# Tuning a minibinder against a DUF971 domain-containing protein

The target is a DUF971 domain-containing protein: MSVDIIKFELLNKNVLSILWSDSHLSYILTKDLRNSCPCATCRTAKKGFKKSLPILPSESYNIINSERVGKYALQFKWEDGHRTGIFSYVLLKKLCTCIECQN

The starting binder is: NNGGSHLSKREVERRLRRLHRLAKEGRDDDELRAARRLRRQLRRAGKAKYRPTINILDAMIEMAEEERARRAAAAQ

Predicted structure:
């Protein structure tokens, strides 16, 4: 059974909320979202000499625009100008911080 | 007294949904009070599975504190 996003919104500048069609409500740290950006540039930065997630300027973690991509992903524009990441629903669910999802 | 340091996942989800509503309504004092209480309970329980939820609560608390400070400064 596939699920869709019913509604998504920033609860505040640090927390994205997503209501799924199965009534699950996800809360995701925007910092975790940015650090998991799947675009080629971000994947390359994670593969470099860094063994841990990079620490970026605060504007890199501030979402200024968000939109649906088809019925399978969200795309975000970040305050530092980054906007190339397409976050699939699968990736978004992996980032969900709820106790059930983290098991 | 009761309910101690162990909360069911359903109860934690319900309290997070309330925090969500309080935040959207701009009720920063109520949000801060409720978020700090839940964070204390989860910290006291000490289980690794609560860490991501605690991180979310930290972010909610920080923002509610910033909003209170912003309002206080604007009211002068």

Every structure and outcome here comes from computation, and no affinity has been measured.

## Leucine in place of Met63

Problem: What does leucine in place of Met63 do in the binder's third helix?

Solution: The variant is predicted to bind worse than the starting binder, our working design. Met63 rests against the target's Asn12 and Lys13, whereas leucine yields no reliable bound structure. Flexible methionine may follow this target loop better than branched leucine.

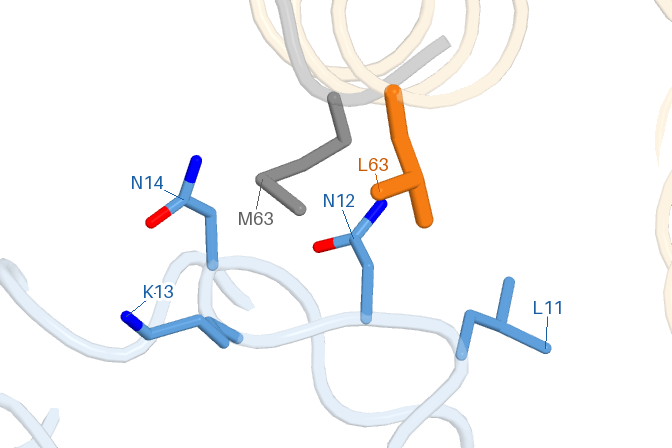
Leucine (orange) in place of Met63 (gray), with the target's Leu11, Asn12, Lys13 and Asn14 in blue. In every panel, a dashed line is a polar contact in that particular model; the discussion ignores those that don't recur across predictions.

## Histidine in place of Pro52

Problem: How does the third helix take histidine in place of Pro52?

Solution: This variant is predicted to bind more weakly. Pro52 sits against the target's Thr97 and Gln102. Histidine's contacts are uncertain, but its larger, polar ring may not fit where compact proline does.

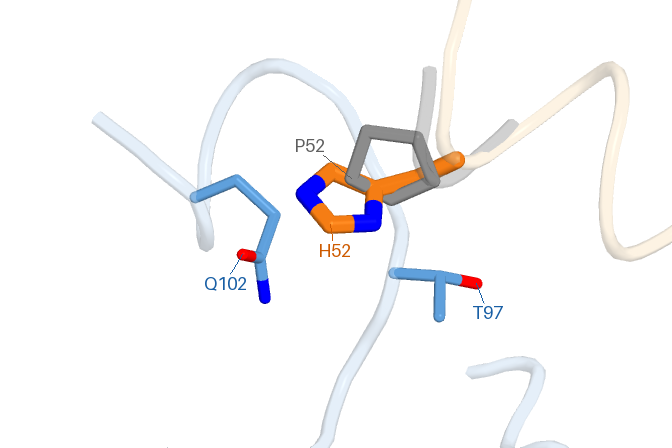
Histidine in place of Pro52, with the target's Thr97 and Gln102.

## Methionine in place of Lys9

Problem: What comes of methionine in place of Lys9, in the binder's first helix?

Solution: Predicted binding is worse. Lys9 leans on the target's hydrophobic Ile99, while the methionine variant cannot be placed with confidence. Removing the charge while keeping a long side chain does not appear to help.

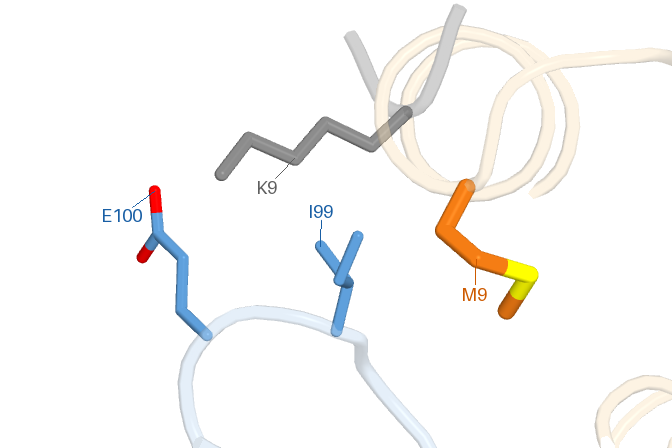
Methionine in place of Lys9, with the target's Ile99 and Glu100.

## Proline in place of Ala59

Problem: What happens with proline in place of Ala59, within the third helix?

Solution: The binder is predicted to bind far worse. Ala59 only grazes the target's Asn12, Asn14, Val15 and Leu29, and no dependable complex emerges with proline. Proline lacks the backbone hydrogen needed for helical hydrogen bonding, so it probably distorts a helix that carries much of the interface.

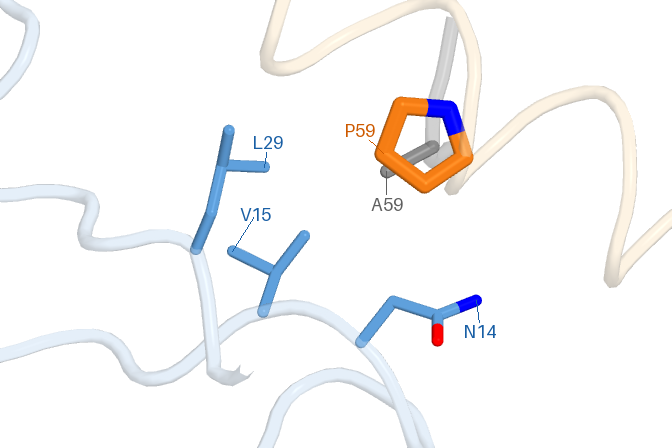
Proline in place of Ala59, with the target's Asn14, Val15 and Leu29.

## Leucine in place of Lys9

Problem: How does leucine in place of Lys9 fare in the first helix?

Solution: It is predicted to bind more weakly than the working design. Leucine looks like a natural partner for the target's Ile99, which lysine touches, yet the variant's placement is unclear. As with methionine, hydrophobic bulk seems a poor trade here.

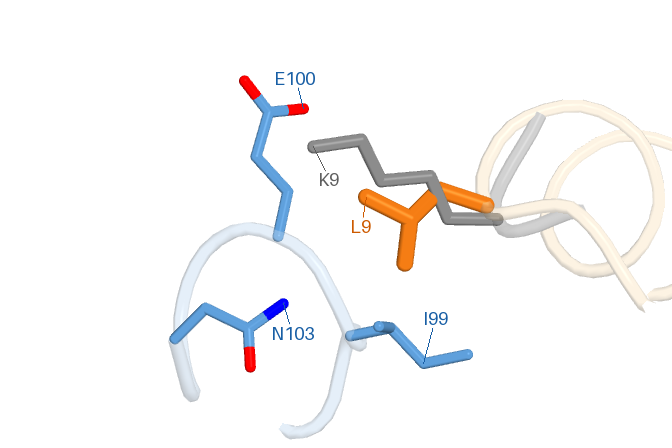
Leucine in place of Lys9, with the target's Ile99, Glu100 and Asn103.

## Alanine in place of Thr53

Problem: What is the effect of alanine in place of Thr53, in the third helix?

Solution: The variant is predicted to bind worse. Thr53 forms a hydrogen bond to the backbone of the target's Thr97. The new complex is too uncertain to read, but alanine has no hydroxyl, so losing that bond is a likely cause.

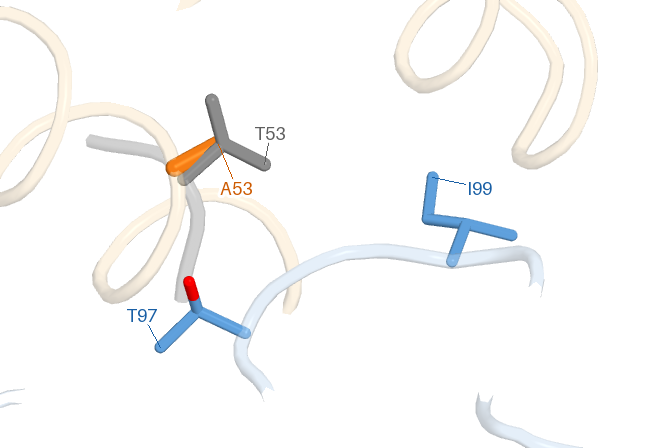
Alanine in place of Thr53, with the target's Thr97 and Ile99.

## Leucine in place of Ile56

Problem: What follows from leucine in place of Ile56, a turn further along that helix?

Solution: Predicted binding is about the same, and the working design keeps isoleucine. Ile56 nestles among the target's Val15, Tyr27, Ile28, Leu29 and Thr97. Leucine retains Val15, Tyr27 and Thr97, while the binder's Met60 also loses touch with Tyr27. An equally sized hydrophobic side chain apparently fills enough of the space.

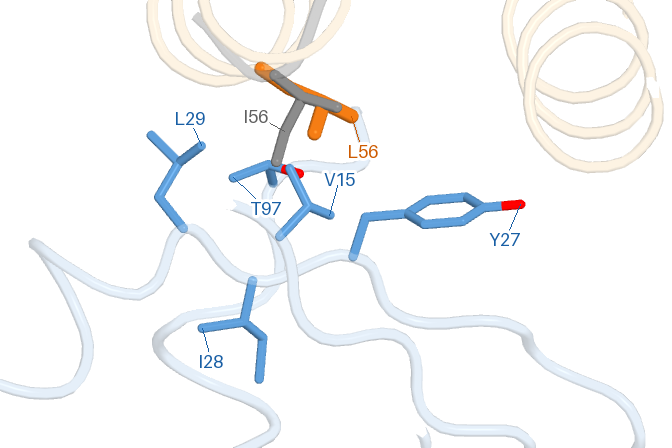
Leucine in place of Ile56, with the target's Val15, Tyr27, Ile28, Leu29 and Thr97.

## Threonine in place of Arg17

Problem: How does the first helix respond to threonine in place of Arg17?

Solution: The prediction is weaker binding. Arg17 lies against the target's Leu25 and hydrogen-bonds to the backbone of its Ser23. Threonine gives no trustworthy bound model, and is probably too short to do either job.

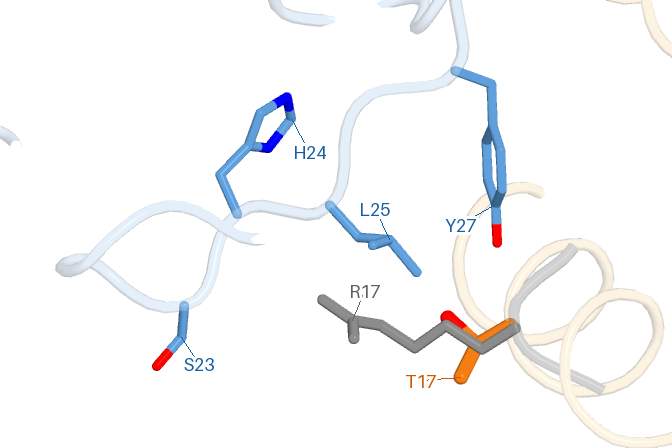
Threonine in place of Arg17, with the target's Ser23, His24, Leu25 and Tyr27.

## Arginine in place of Lys24

Problem: What does arginine in place of Lys24 do, also in the first helix?

Solution: This variant is predicted to bind worse. Lys24 rests against the target's Glu9 and forms a salt bridge with it. Arginine keeps the positive charge, but its contacts are unresolved. Its broader tip may suit the site less well.

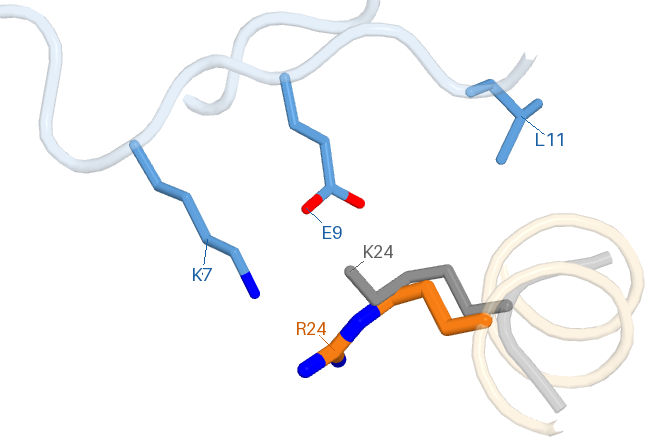
Arginine in place of Lys24, with the target's Lys7, Glu9 and Leu11.

## Proline in place of Leu7

Problem: What happens with proline in place of Leu7, in the loop before the binder's first helix?

Solution: The variant is predicted to bind about as well, and Leu7 stays. Neither residue makes lasting contact with the target, and a loop can often accommodate proline.

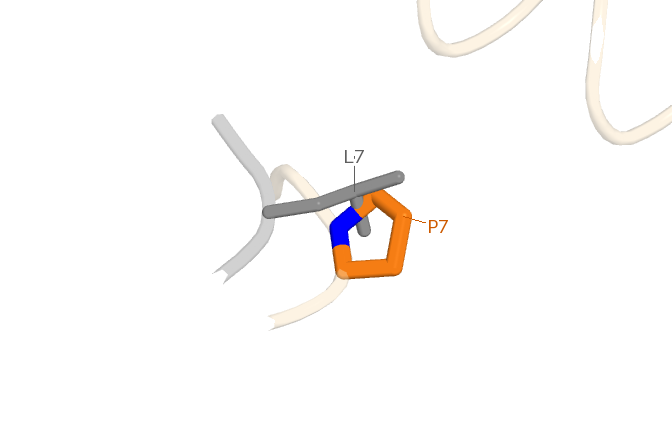
Proline in place of Leu7, with no target residue near enough to show.

## Proline in place of Met63

Problem: How does proline in place of Met63 fare in the third helix?

Solution: It is predicted to bind more weakly. Methionine reaches the target's Asn12 and Lys13, whereas the proline variant finds no convincing position. Proline may both shorten that reach and disturb the helix.

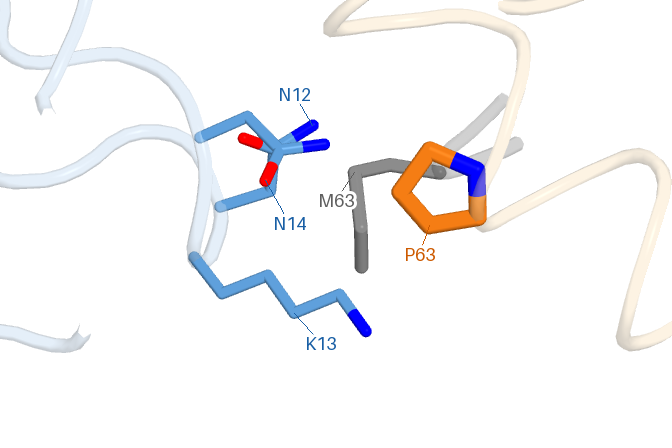
Proline in place of Met63, with the target's Asn12, Lys13 and Asn14.

## Methionine in place of Ile56

Problem: What comes of methionine in place of Ile56, in the same helix?

Solution: Worse binding is predicted. Isoleucine covers the patch around the target's Val15, Tyr27 and Leu29, but where methionine would sit is uncertain. Since leucine is tolerated, the patch seems to prefer a compact, branched side chain.

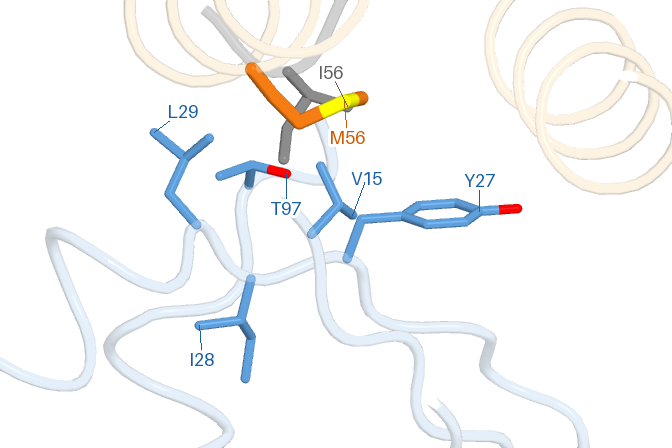
Methionine in place of Ile56, with the target's Val15, Tyr27, Ile28, Leu29 and Thr97.

## Phenylalanine in place of Tyr50

Problem: What is the effect of phenylalanine in place of Tyr50, early in the third helix?

Solution: The variant is predicted to bind worse. Tyr50 presses against the target's Ile99, and phenylalanine produces no reliable complex. Only a hydroxyl is removed, and the contacts do not explain why it matters.

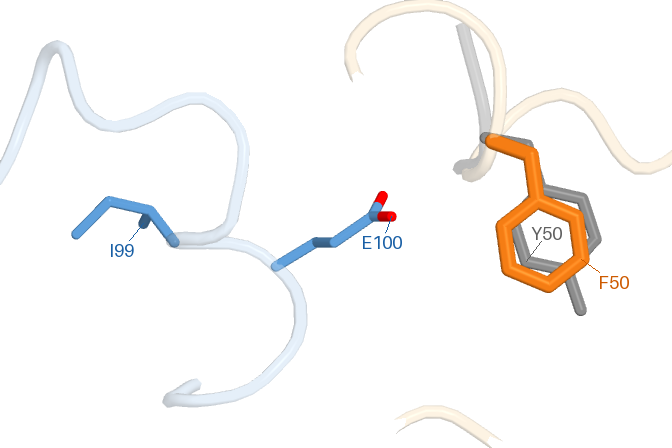
Phenylalanine in place of Tyr50, with the target's Ile99 and Glu100.

## Alanine in place of Lys9

Problem: How does the first helix take alanine in place of Lys9?

Solution: This variant is predicted to bind far more tightly and becomes the working design. Alanine keeps lysine's contact with the target's Ile99 and also touches Glu100, although the binder's Ile56 slips off the target's Val15. Given the results for methionine and leucine, small size is the likely advantage, perhaps letting the binder settle closer to this target helix.

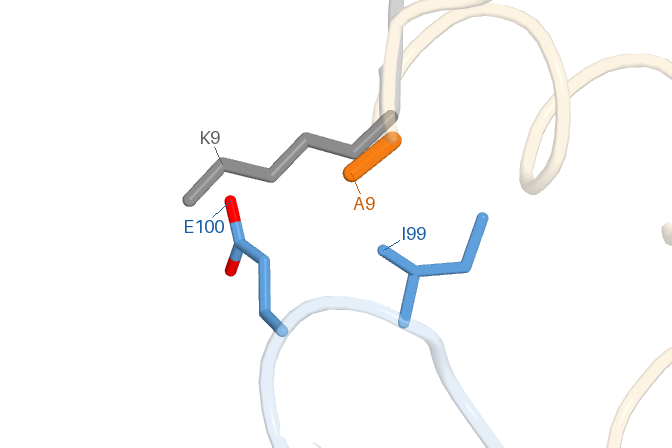
Alanine in place of Lys9, with the target's Ile99 and Glu100.

## Threonine in place of Ala23

Problem: With Ala9 carried forward, what does threonine in place of Ala23 do in the first helix?

Solution: It is predicted to bind better, so the substitution joins the working design. Both residues touch the target's Leu11, while the binder's Met60 loses the contact it had with that leucine. The larger threonine may cover Leu11 more fully, though no new partner appears to explain the gain.

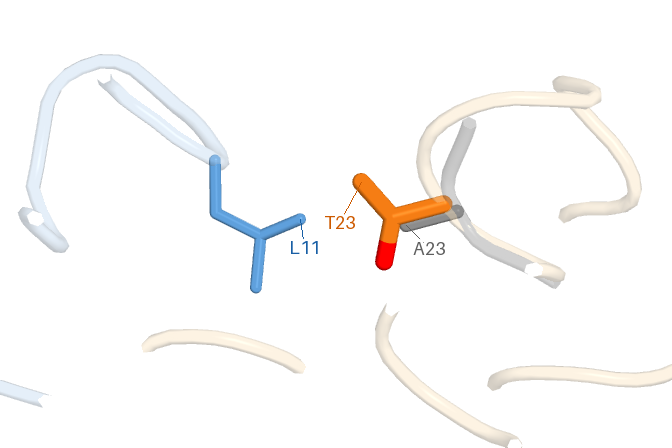
Threonine in place of Ala23, with the target's Leu11.

## Methionine in place of Leu16

Problem: With Ala9 and Thr23 present, how does methionine in place of Leu16 fare between them?

Solution: The variant is predicted to bind more tightly and is kept. In the working design, Leu16 only rests against the target's Tyr27. Met16 keeps that contact and restores a backbone hydrogen bond to Tyr27 seen in the starting binder. Elsewhere, the binder's His20, Lys49 and Ile56 pick up the target's Leu25, Gln102 and Val15, respectively. Methionine's flexibility may help both helices seat themselves.

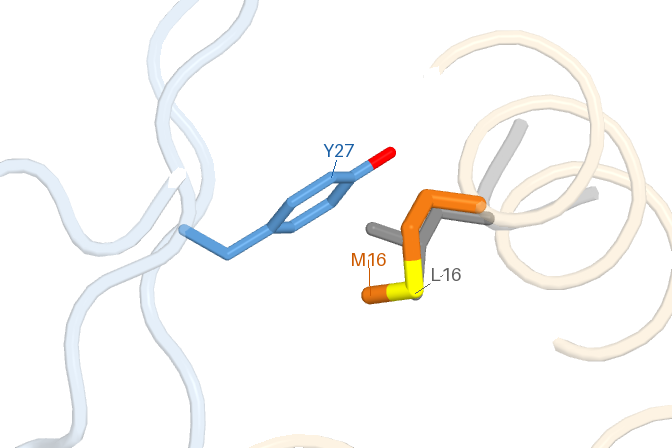
Methionine in place of Leu16, with the target's Tyr27.

## The resulting design

The best design overall carries alanine in place of Lys9, methionine in place of Leu16 and threonine in place of Ala23. It is predicted to bind far better than the starting binder, with a confidently modelled interface.

Its sequence is: NNGGSHLSAREVERRMRRLHRLTKEGRDDDELRAARRLRRQLRRAGKAKYRPTINILDAMIEMAEEERARRAAAAQ

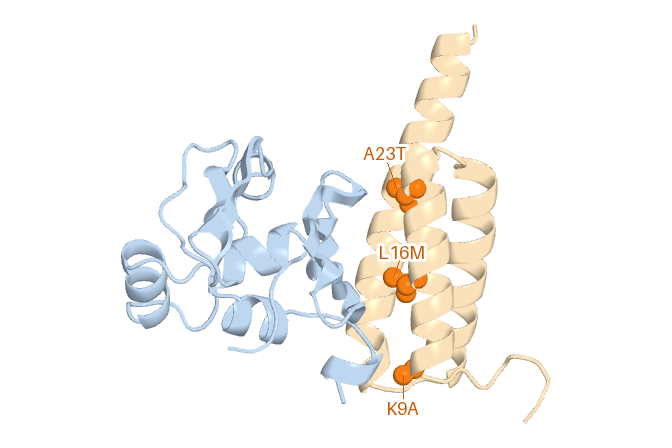
The whole complex, with the target pale blue, the binder pale orange, and the substituted Ala9, Met16 and Thr23 as orange spheres.

## What this target wants from a binder

On the binder's first helix, the predictions favor small alanine at position 9 against the target's Ile99, methionine at 16 against Tyr27, and threonine at 23 against Leu11. They also favor keeping long Arg17, which reaches the backbone of the target's Ser23, and Lys24, which pairs with its Glu9. The binder's His20 hydrogen-bonds to the target's Glu9 and Tyr27, though no variant tests it.

On the third helix, they favor Tyr50 and compact Pro52, the hydroxyl of Thr53 for the backbone of the target's Thr97, a branched hydrophobic residue at 56, and flexible Met63 beside the target's Asn12 and Lys13.

The predictions argue against hydrophobic bulk at binder position 9, proline at 59 or 63, and shortening the hydrogen-bonding side chains at 17 and 53. Even conservative substitutions need care, since arginine at 24, phenylalanine at 50, methionine at 56 and leucine at 63 are each predicted to weaken binding.